# Fitting a minibinder to the Rpo11 subunit

How can a small helical protein cover a surface where oily side chains lie among charged ones? It must shield the hydrocarbon from water without leaving buried charges unpaired. The target here is DNA-directed RNA polymerase subunit Rpo11 from Candidatus Micrarchaeota, and the binder has 93 residues. All structures and binding outcomes below are computed, not measured.

Target sequence: MEVKVLAKEKNVLELELEGGDRSLAQVIAERLNQEKDVDFAAYKVDHPLVSDPRLYVRTKKGDPVKLVLDTLKEIKKEVADFRKQFVEISK

Starting binder: MNIFKILKKLFKHDKSEFARHFIRKILKELGIEDDDDDLDEEDLEKILEKAEKDFDEDEDENKKKKKKVEDTLDELDDKLDKIEDKLEKADDS

Folding the sequences together gives this model.
């Protein structure tokens, strides 16, 4: 997977996730929309068979890059918790 | 333990939006469910219950499916790291 920054402005960030996973883009967007400083976040796939997912976020205030980084840290923690429980239950 | 019983226990323990998306992704990777975005918590529980019941519990197939779940978790970590790295570089002066 390669990440391209399509737009980076004071309150706007748009990324393209080349070879990316639609479900990951969806989770990030859903979490961002729960933040009070986020005006709008969405993921988009123009053509599911050939298009890479895009993530768009616009903030009311605050740096969209930092908000996304914080969200990634939260998701990484959830992945780690899932892995821990998967191993524990498997024993 | 039956991989689908493990997944059922995981999902009963964690019903977050991440858990729902993760379970859907796993079911697609295991060839049980088509890519349908609108499966809710109840739908996923029913699918997991049926898969557990229908699974022949072949030891080799169970190990392959467990490996697939582990591989999926590894892929998620790698993708998250790549997004994080790109954004950290973009924020650097």
């Amino acid at each position: 997977m390669e990440v391209k920054v399509l737009a980076k402005e004071k309150n706007v960030l748009e990324l393209e996730l080349e070879g990316g996973d639609r479900s990951l883009a969806q989770v990030i967007a859903e979490r961002l929309n729960q933040e009070k400083d986020v005006d709008f976040a969405a993921y988009k796939v123009d053509h599911p068979l050939v298009s890479d997912p895009r993530l768009y976020v616009r903030t009311k205030k605050g740096d969209p890059v930092k908000l996304v980084l914080d969200t990634l840290k939260e998701i990484k923690k959830e992945v780690a918790d899932f892995r821990k429980q998967f191993v524990e239950i498997s024993k | 333990m039956n991989i689908f019983k493990i997944l059922k226990k995981l999902f009963k323990h964690d019903k977050s939006e991440f858990a729902r998306h993760f379970i859907r992704k796993i079911l697609k990777e295991l060839g049980i469910e088509d890519d349908d975005d609108d499966l809710d918590e109840e739908d996923l529980e029913k699918i997991l219950e049926k898969a557990e019941k229908d699974f022949d519990e072949d030891e080799d197939e169970n190990k392959k499916k467990k490996k697939k779940v582990e591989d999926t978790l590894d892929e998620l970590d790698d993708k998250l790291d790549k997004i994080e790295d790109k954004l950290e570089k973009a924020d650097d002066s």

Each trial mutates the current lead, initially the starting binder. Residues belong to the binder unless marked as the target's.

## Trial 1

Q: Is a gain, a loss or no change predicted from E70L, D81L and L87N?

A: No change, so the start remains the current lead. All three lie in helix 4. L70 still rests on target F86, while L81 forfeits a salt bridge to target K76. Polar N87 withdraws from target L13, L15 and V68, keeping L69 and adding V65.

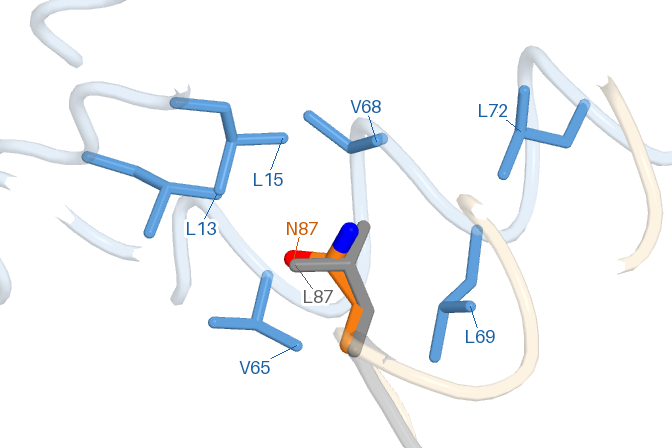
L87N beside target L13, L15, V68 and L69, with the old side chain gray, the new orange and target residues blue. Throughout, dashed lines are the polar contacts of just the one model drawn; some don't hold up in repeat predictions, and the text doesn't count them.

## Trial 2

Q: Would I6P with E70D be a predicted gain or loss for binding?

A: A loss, and both are dropped. P6 in helix 1 keeps target F86 and I89 but loses S90, and neighboring K9 and L10 shed contacts. The shorter D70 leaves target F86. Proline lacks the backbone NH a helix needs, so distortion is a plausible cause.

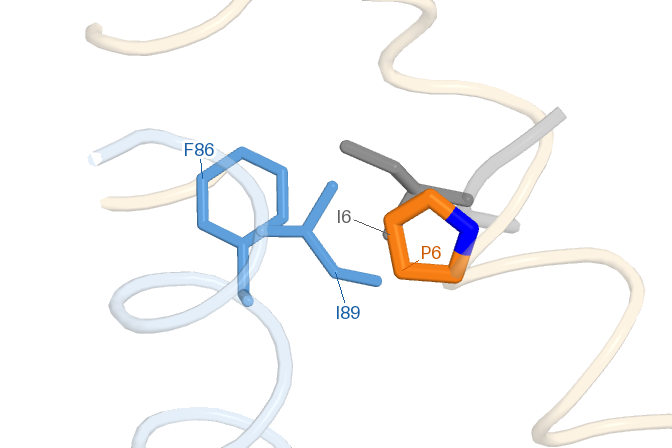
I6P near target F86 and I89, with the old binder overlaid on the new pose.

## Trial 3

Q: What do D35S, E70D and E84D do to the modelled strength of the complex?

A: Nothing notable, and none is kept. Loop residue 35 loses its salt bridge to target R22, while D70 trades target F86 for a bridge to R83. In helix 4, D84 preserves the bridge to target K76. Tolerance of E70D here points toward proline as the problem in trial 2.

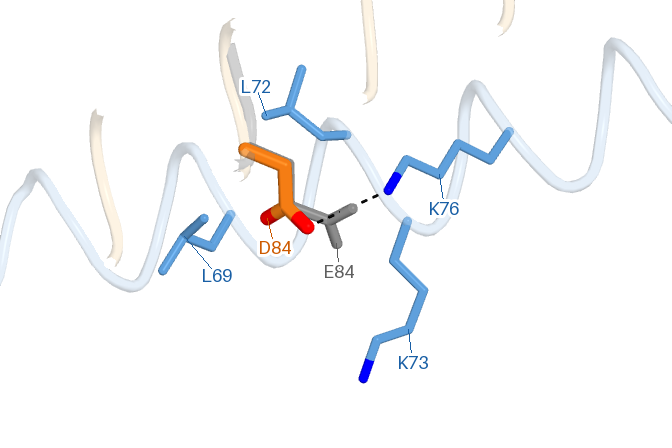
E84D among target L69, L72, K73 and K76.

## Trial 4

Q: How is binding expected to compare with the current lead after L10F, D14P and K82H?

A: It is likely impaired, so the set is discarded. F10 in helix 1 adds target F82, but loop residue P14 leaves it, as do F18 and A19. H82 in helix 4 only grazes target M1 and V3. The bulkier ring or stiffer loop may disturb the fit.

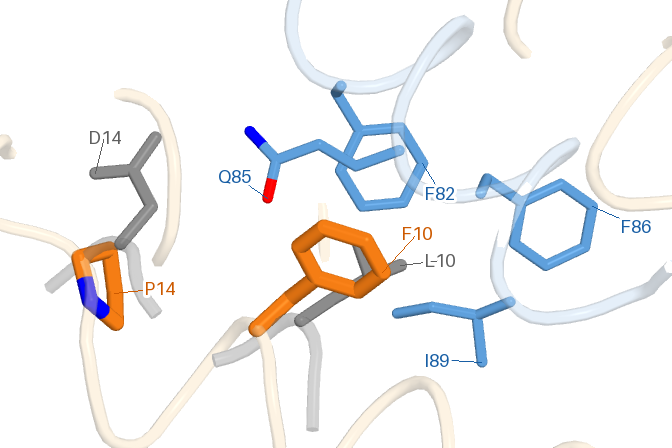
L10F and D14P near target F82, Q85, F86 and I89.

## Trial 5

Q: Do D74S and K82M leave predicted binding unchanged?

A: Yes, essentially, and neither is adopted. S74 in helix 4 gives up a salt bridge to target R83, perhaps affordable because D77 also pairs with that arginine. M82 lies against target M1 much as lysine's hydrocarbon stem did.

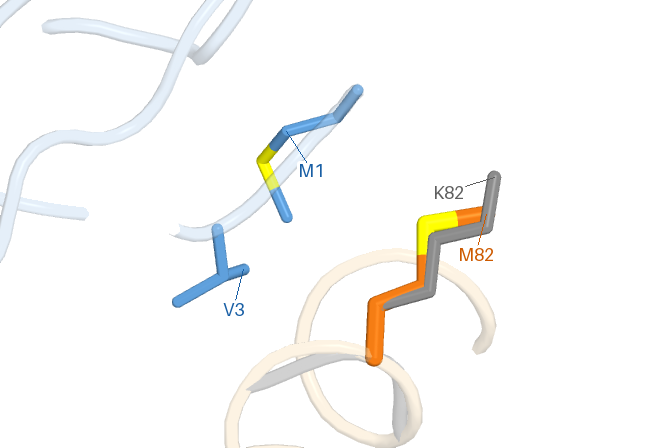
K82M beside target M1 and V3.

## Trial 6

Q: Do the predictions show a gain, a loss or no change from K66F, L87M and A90D?

A: No change, and the current lead stays. Along helix 4, F66 keeps target F86 and adds S90. M87 exchanges target L13 and V68 for V65, while D90 touches target V5 and makes a backbone hydrogen bond with K8.

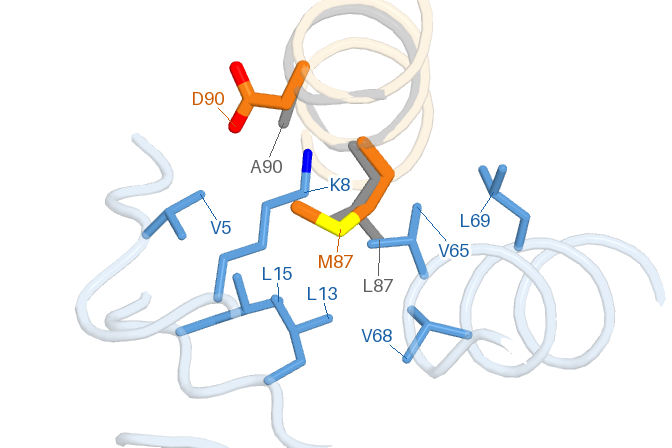
L87M and A90D near target V5, K8, L15, V65 and L69.

## Trial 7

Q: Would K66F with D81N be a gain or a loss for modelled binding?

A: Neither one, so both are set aside. F66 again reaches target F86 and S90, but E70 again loses target F86, so the ring may simply replace existing packing. N81 turns the salt bridge with target K76 into a hydrogen bond.

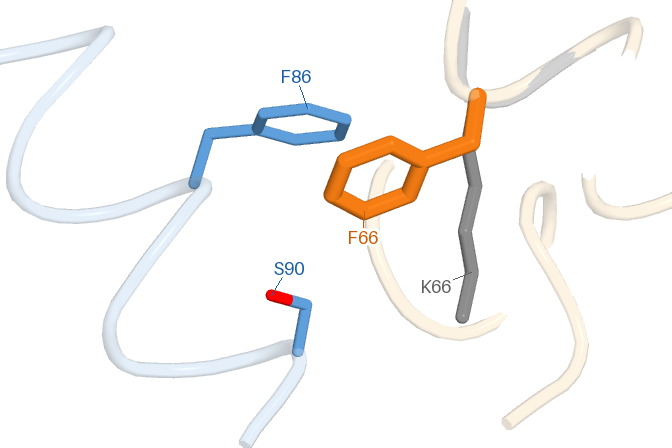
K66F beside target F86 and S90.

## Trial 8

Q: What are K86M, L87I and A90K predicted to do to the complex's strength?

A: Nothing notable, and none carries forward. Late in helix 4, M86 retains target V3 and V5, and I87 keeps leucine's nonpolar partners while adding target V65. K90 loses touch with target K8. This end of the helix seems accommodating.

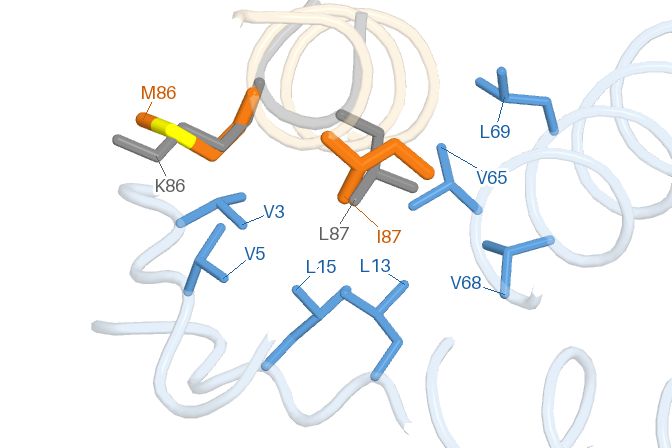
L87I and K86M against target V3, V5, L13, L15, V68 and L69.

## Trial 9

Q: What binding outcome is expected from I6A, E17D and I83D?

A: Likely impaired binding, so the current lead stands. A6 loses target F86. D17 in helix 2 gives up a hydrogen bond to target Q34 and sits near the like-charged target E30. D83 in helix 4 loses target L17 and L72, placing a charge in an oily patch. Any of these could contribute.

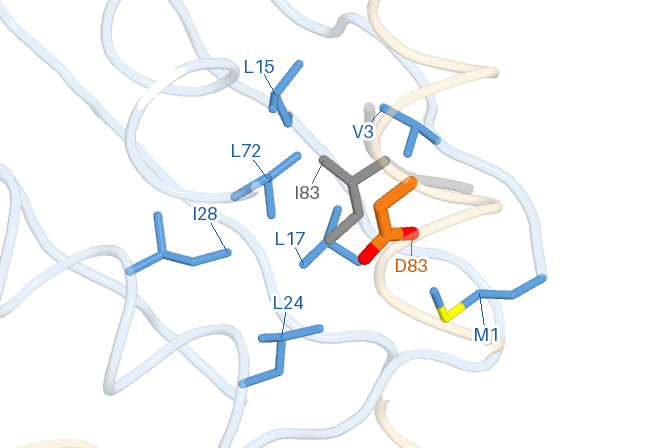
I83D facing target M1, V3, L17 and L72.

## Trial 10

Q: Do L73I and D81S leave computed binding unchanged?

A: Yes, roughly, and neither is retained. I73 in helix 4 still leans on target R83, though its backbone hydrogen bond and D77's salt bridge disappear. S81 hydrogen bonds to target K76, again suggesting that position 81 needs no charge.

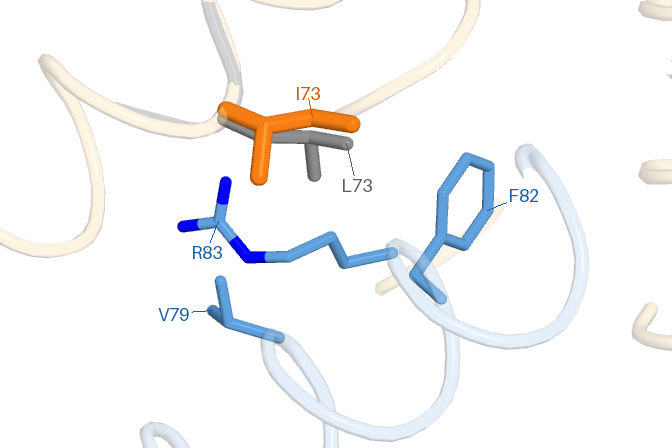
L73I near target V79, F82 and R83.

## Trial 11

Q: Should we expect a gain, a loss or no change from E17T, E88N and A90G?

A: No change is predicted, and the current lead holds. T17 exchanges the hydrogen bond to target Q34 for contact with target E30, which gains a salt bridge from R20. Late in helix 4, N88 still meets target L69, while G90, lacking a side chain, merely brushes target K8.

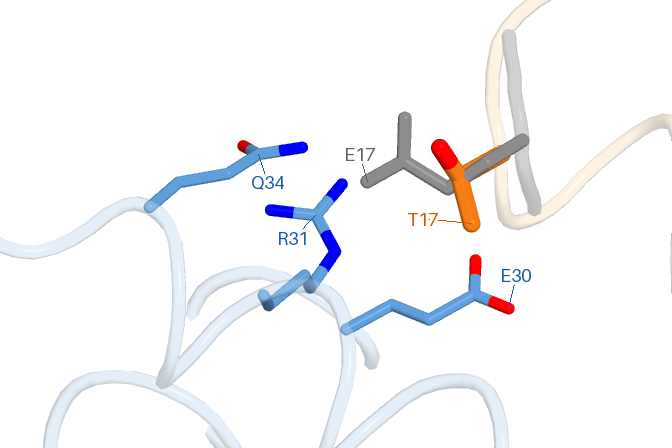
E17T near target E30, R31 and Q34.

## Trial 12

Q: Would K28R with E70L be a predicted gain or loss?

A: A gain, and this design becomes the current lead. In helix 2, R28 hydrogen bonds to target S23, where lysine had no lasting contact. L70 offers target F86 a nonpolar partner in place of an acid, which suits an aromatic ring. Yet E70L brought no net gain among other mutations in trial 1, so the credit remains unassigned.

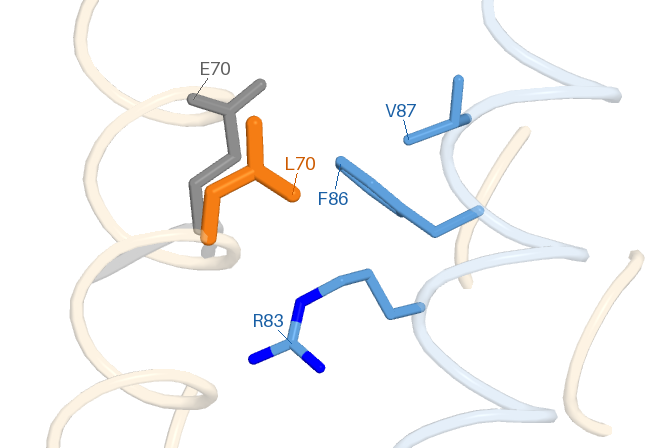
E70L beside target R83, F86 and V87.

## Trial 13

Q: What do F18Q and L76I do to the predicted strength of the complex?

A: Nothing notable, so neither is kept. Q18 in helix 2 leaves target V79 and F82 but hydrogen bonds to target R31. I76 in helix 4 loses target L24 and scarcely reaches V79. New packing by F22 and I26 may compensate.

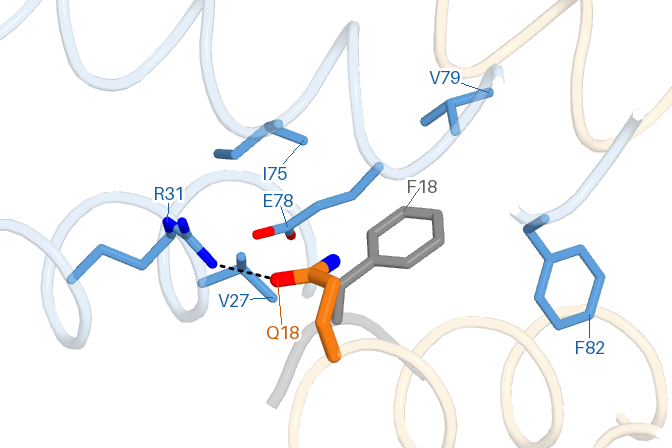
F18Q among target R31, E78, V79 and F82.

## Trial 14

Q: How is binding expected to compare with the current lead after D14N, K66I and L76F?

A: It is likely improved, and all three join the current lead. Loop residue N14 hydrogen bonds to target Q85, where aspartate had no stable partner. I66 gives target F86 an uncharged neighbor. The larger F76 keeps target L24 and trades V79 for D21 and S23. Each is plausibly helpful, but none is tested alone.

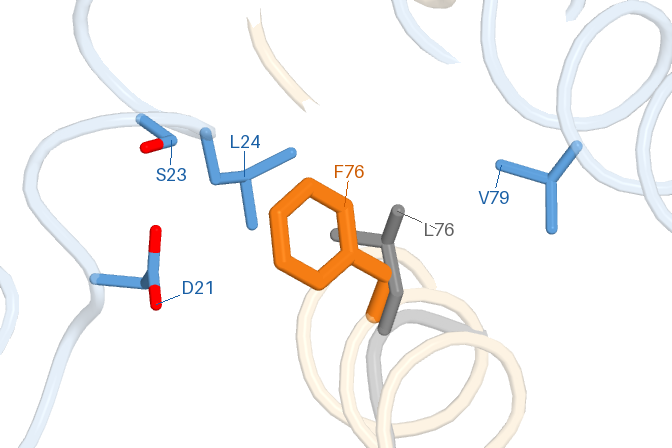
L76F near target D21, S23, L24 and V79.

## Trial 15

Q: Do K25Y and K86F leave modelled binding unchanged?

A: No, it goes down, and both are dropped. Y25 in helix 2 keeps target S23 but cannot replace lysine's salt bridge to target D21. The binder's F86 adds target K4 to V3 and V5. Elsewhere, hydrogen bonds to target Q85 and Q34 vanish.

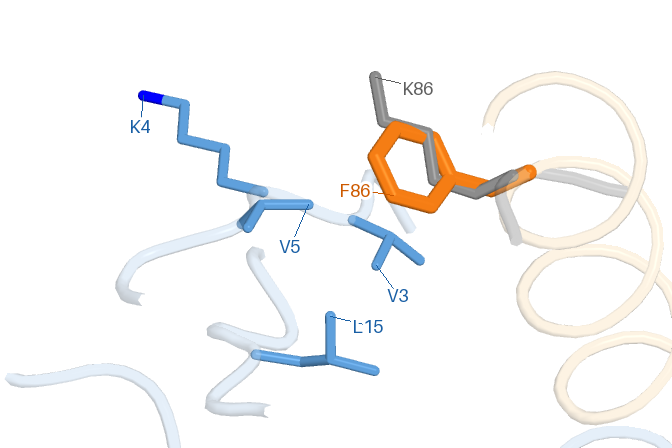
K86F against target V3, K4 and V5.

## Trial 16

Q: Is a gain, a loss or no change predicted from I3V and K25Y?

A: A loss, so the current lead stays. V3 in helix 1 still touches target F86. Y25 meets target S23 and L24, but the bridge to target D21 goes again, as does N14's bond to target Q85. Two losses with different companions implicate K25Y, probably through its missing charge.

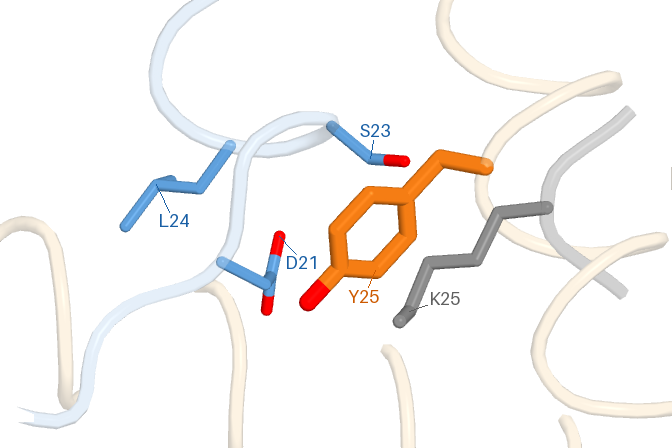
K25Y beside target D21, S23 and L24.

## The resulting design

Q: Which design is best overall?

A: The one from trial 14, carrying D14N, K28R, K66I, E70L and L76F. It is predicted to bind better than the start, with a confidently modelled interface. Here R28 lacks its earlier bond to target S23 and lies near the like-charged target R22, leaving its contribution uncertain.

Final binder: MNIFKILKKLFKHNKSEFARHFIRKILRELGIEDDDDDLDEEDLEKILEKAEKDFDEDEDENKKKIKKVLDTLDEFDDKLDKIEDKLEKADDS

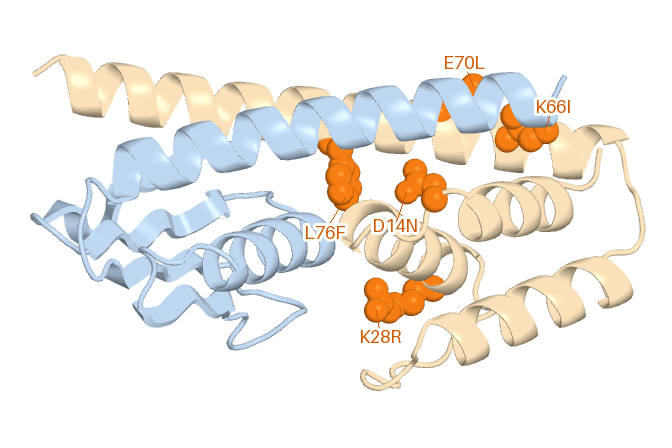
The whole final complex, target pale blue and binder pale orange, with side chains that differ from the start as orange spheres.

## What this target wants

Q: What do the predictions favor?

A: They favor nonpolar coverage of target F82, F86 and I89, supplied by I6, L10, I66, L70 and their neighbors. Further along helix 4, F76 covers target L24, and I83 fits among target M1, V3, L17 and L72. Around this packing, they favor a positive side chain at 25 for target D21 and possibly a neutral hydrogen-bonding one at 14 for target Q85.

Positions 81, 87 and 90 tolerate variety, and several individual salt bridges appear dispensable. The predictions argue against tyrosine at 25. More tentatively, since these mutations come in groups, they discourage proline at 6 or 14, alanine at 6, and aspartate at 83 or at 17, beside target E30.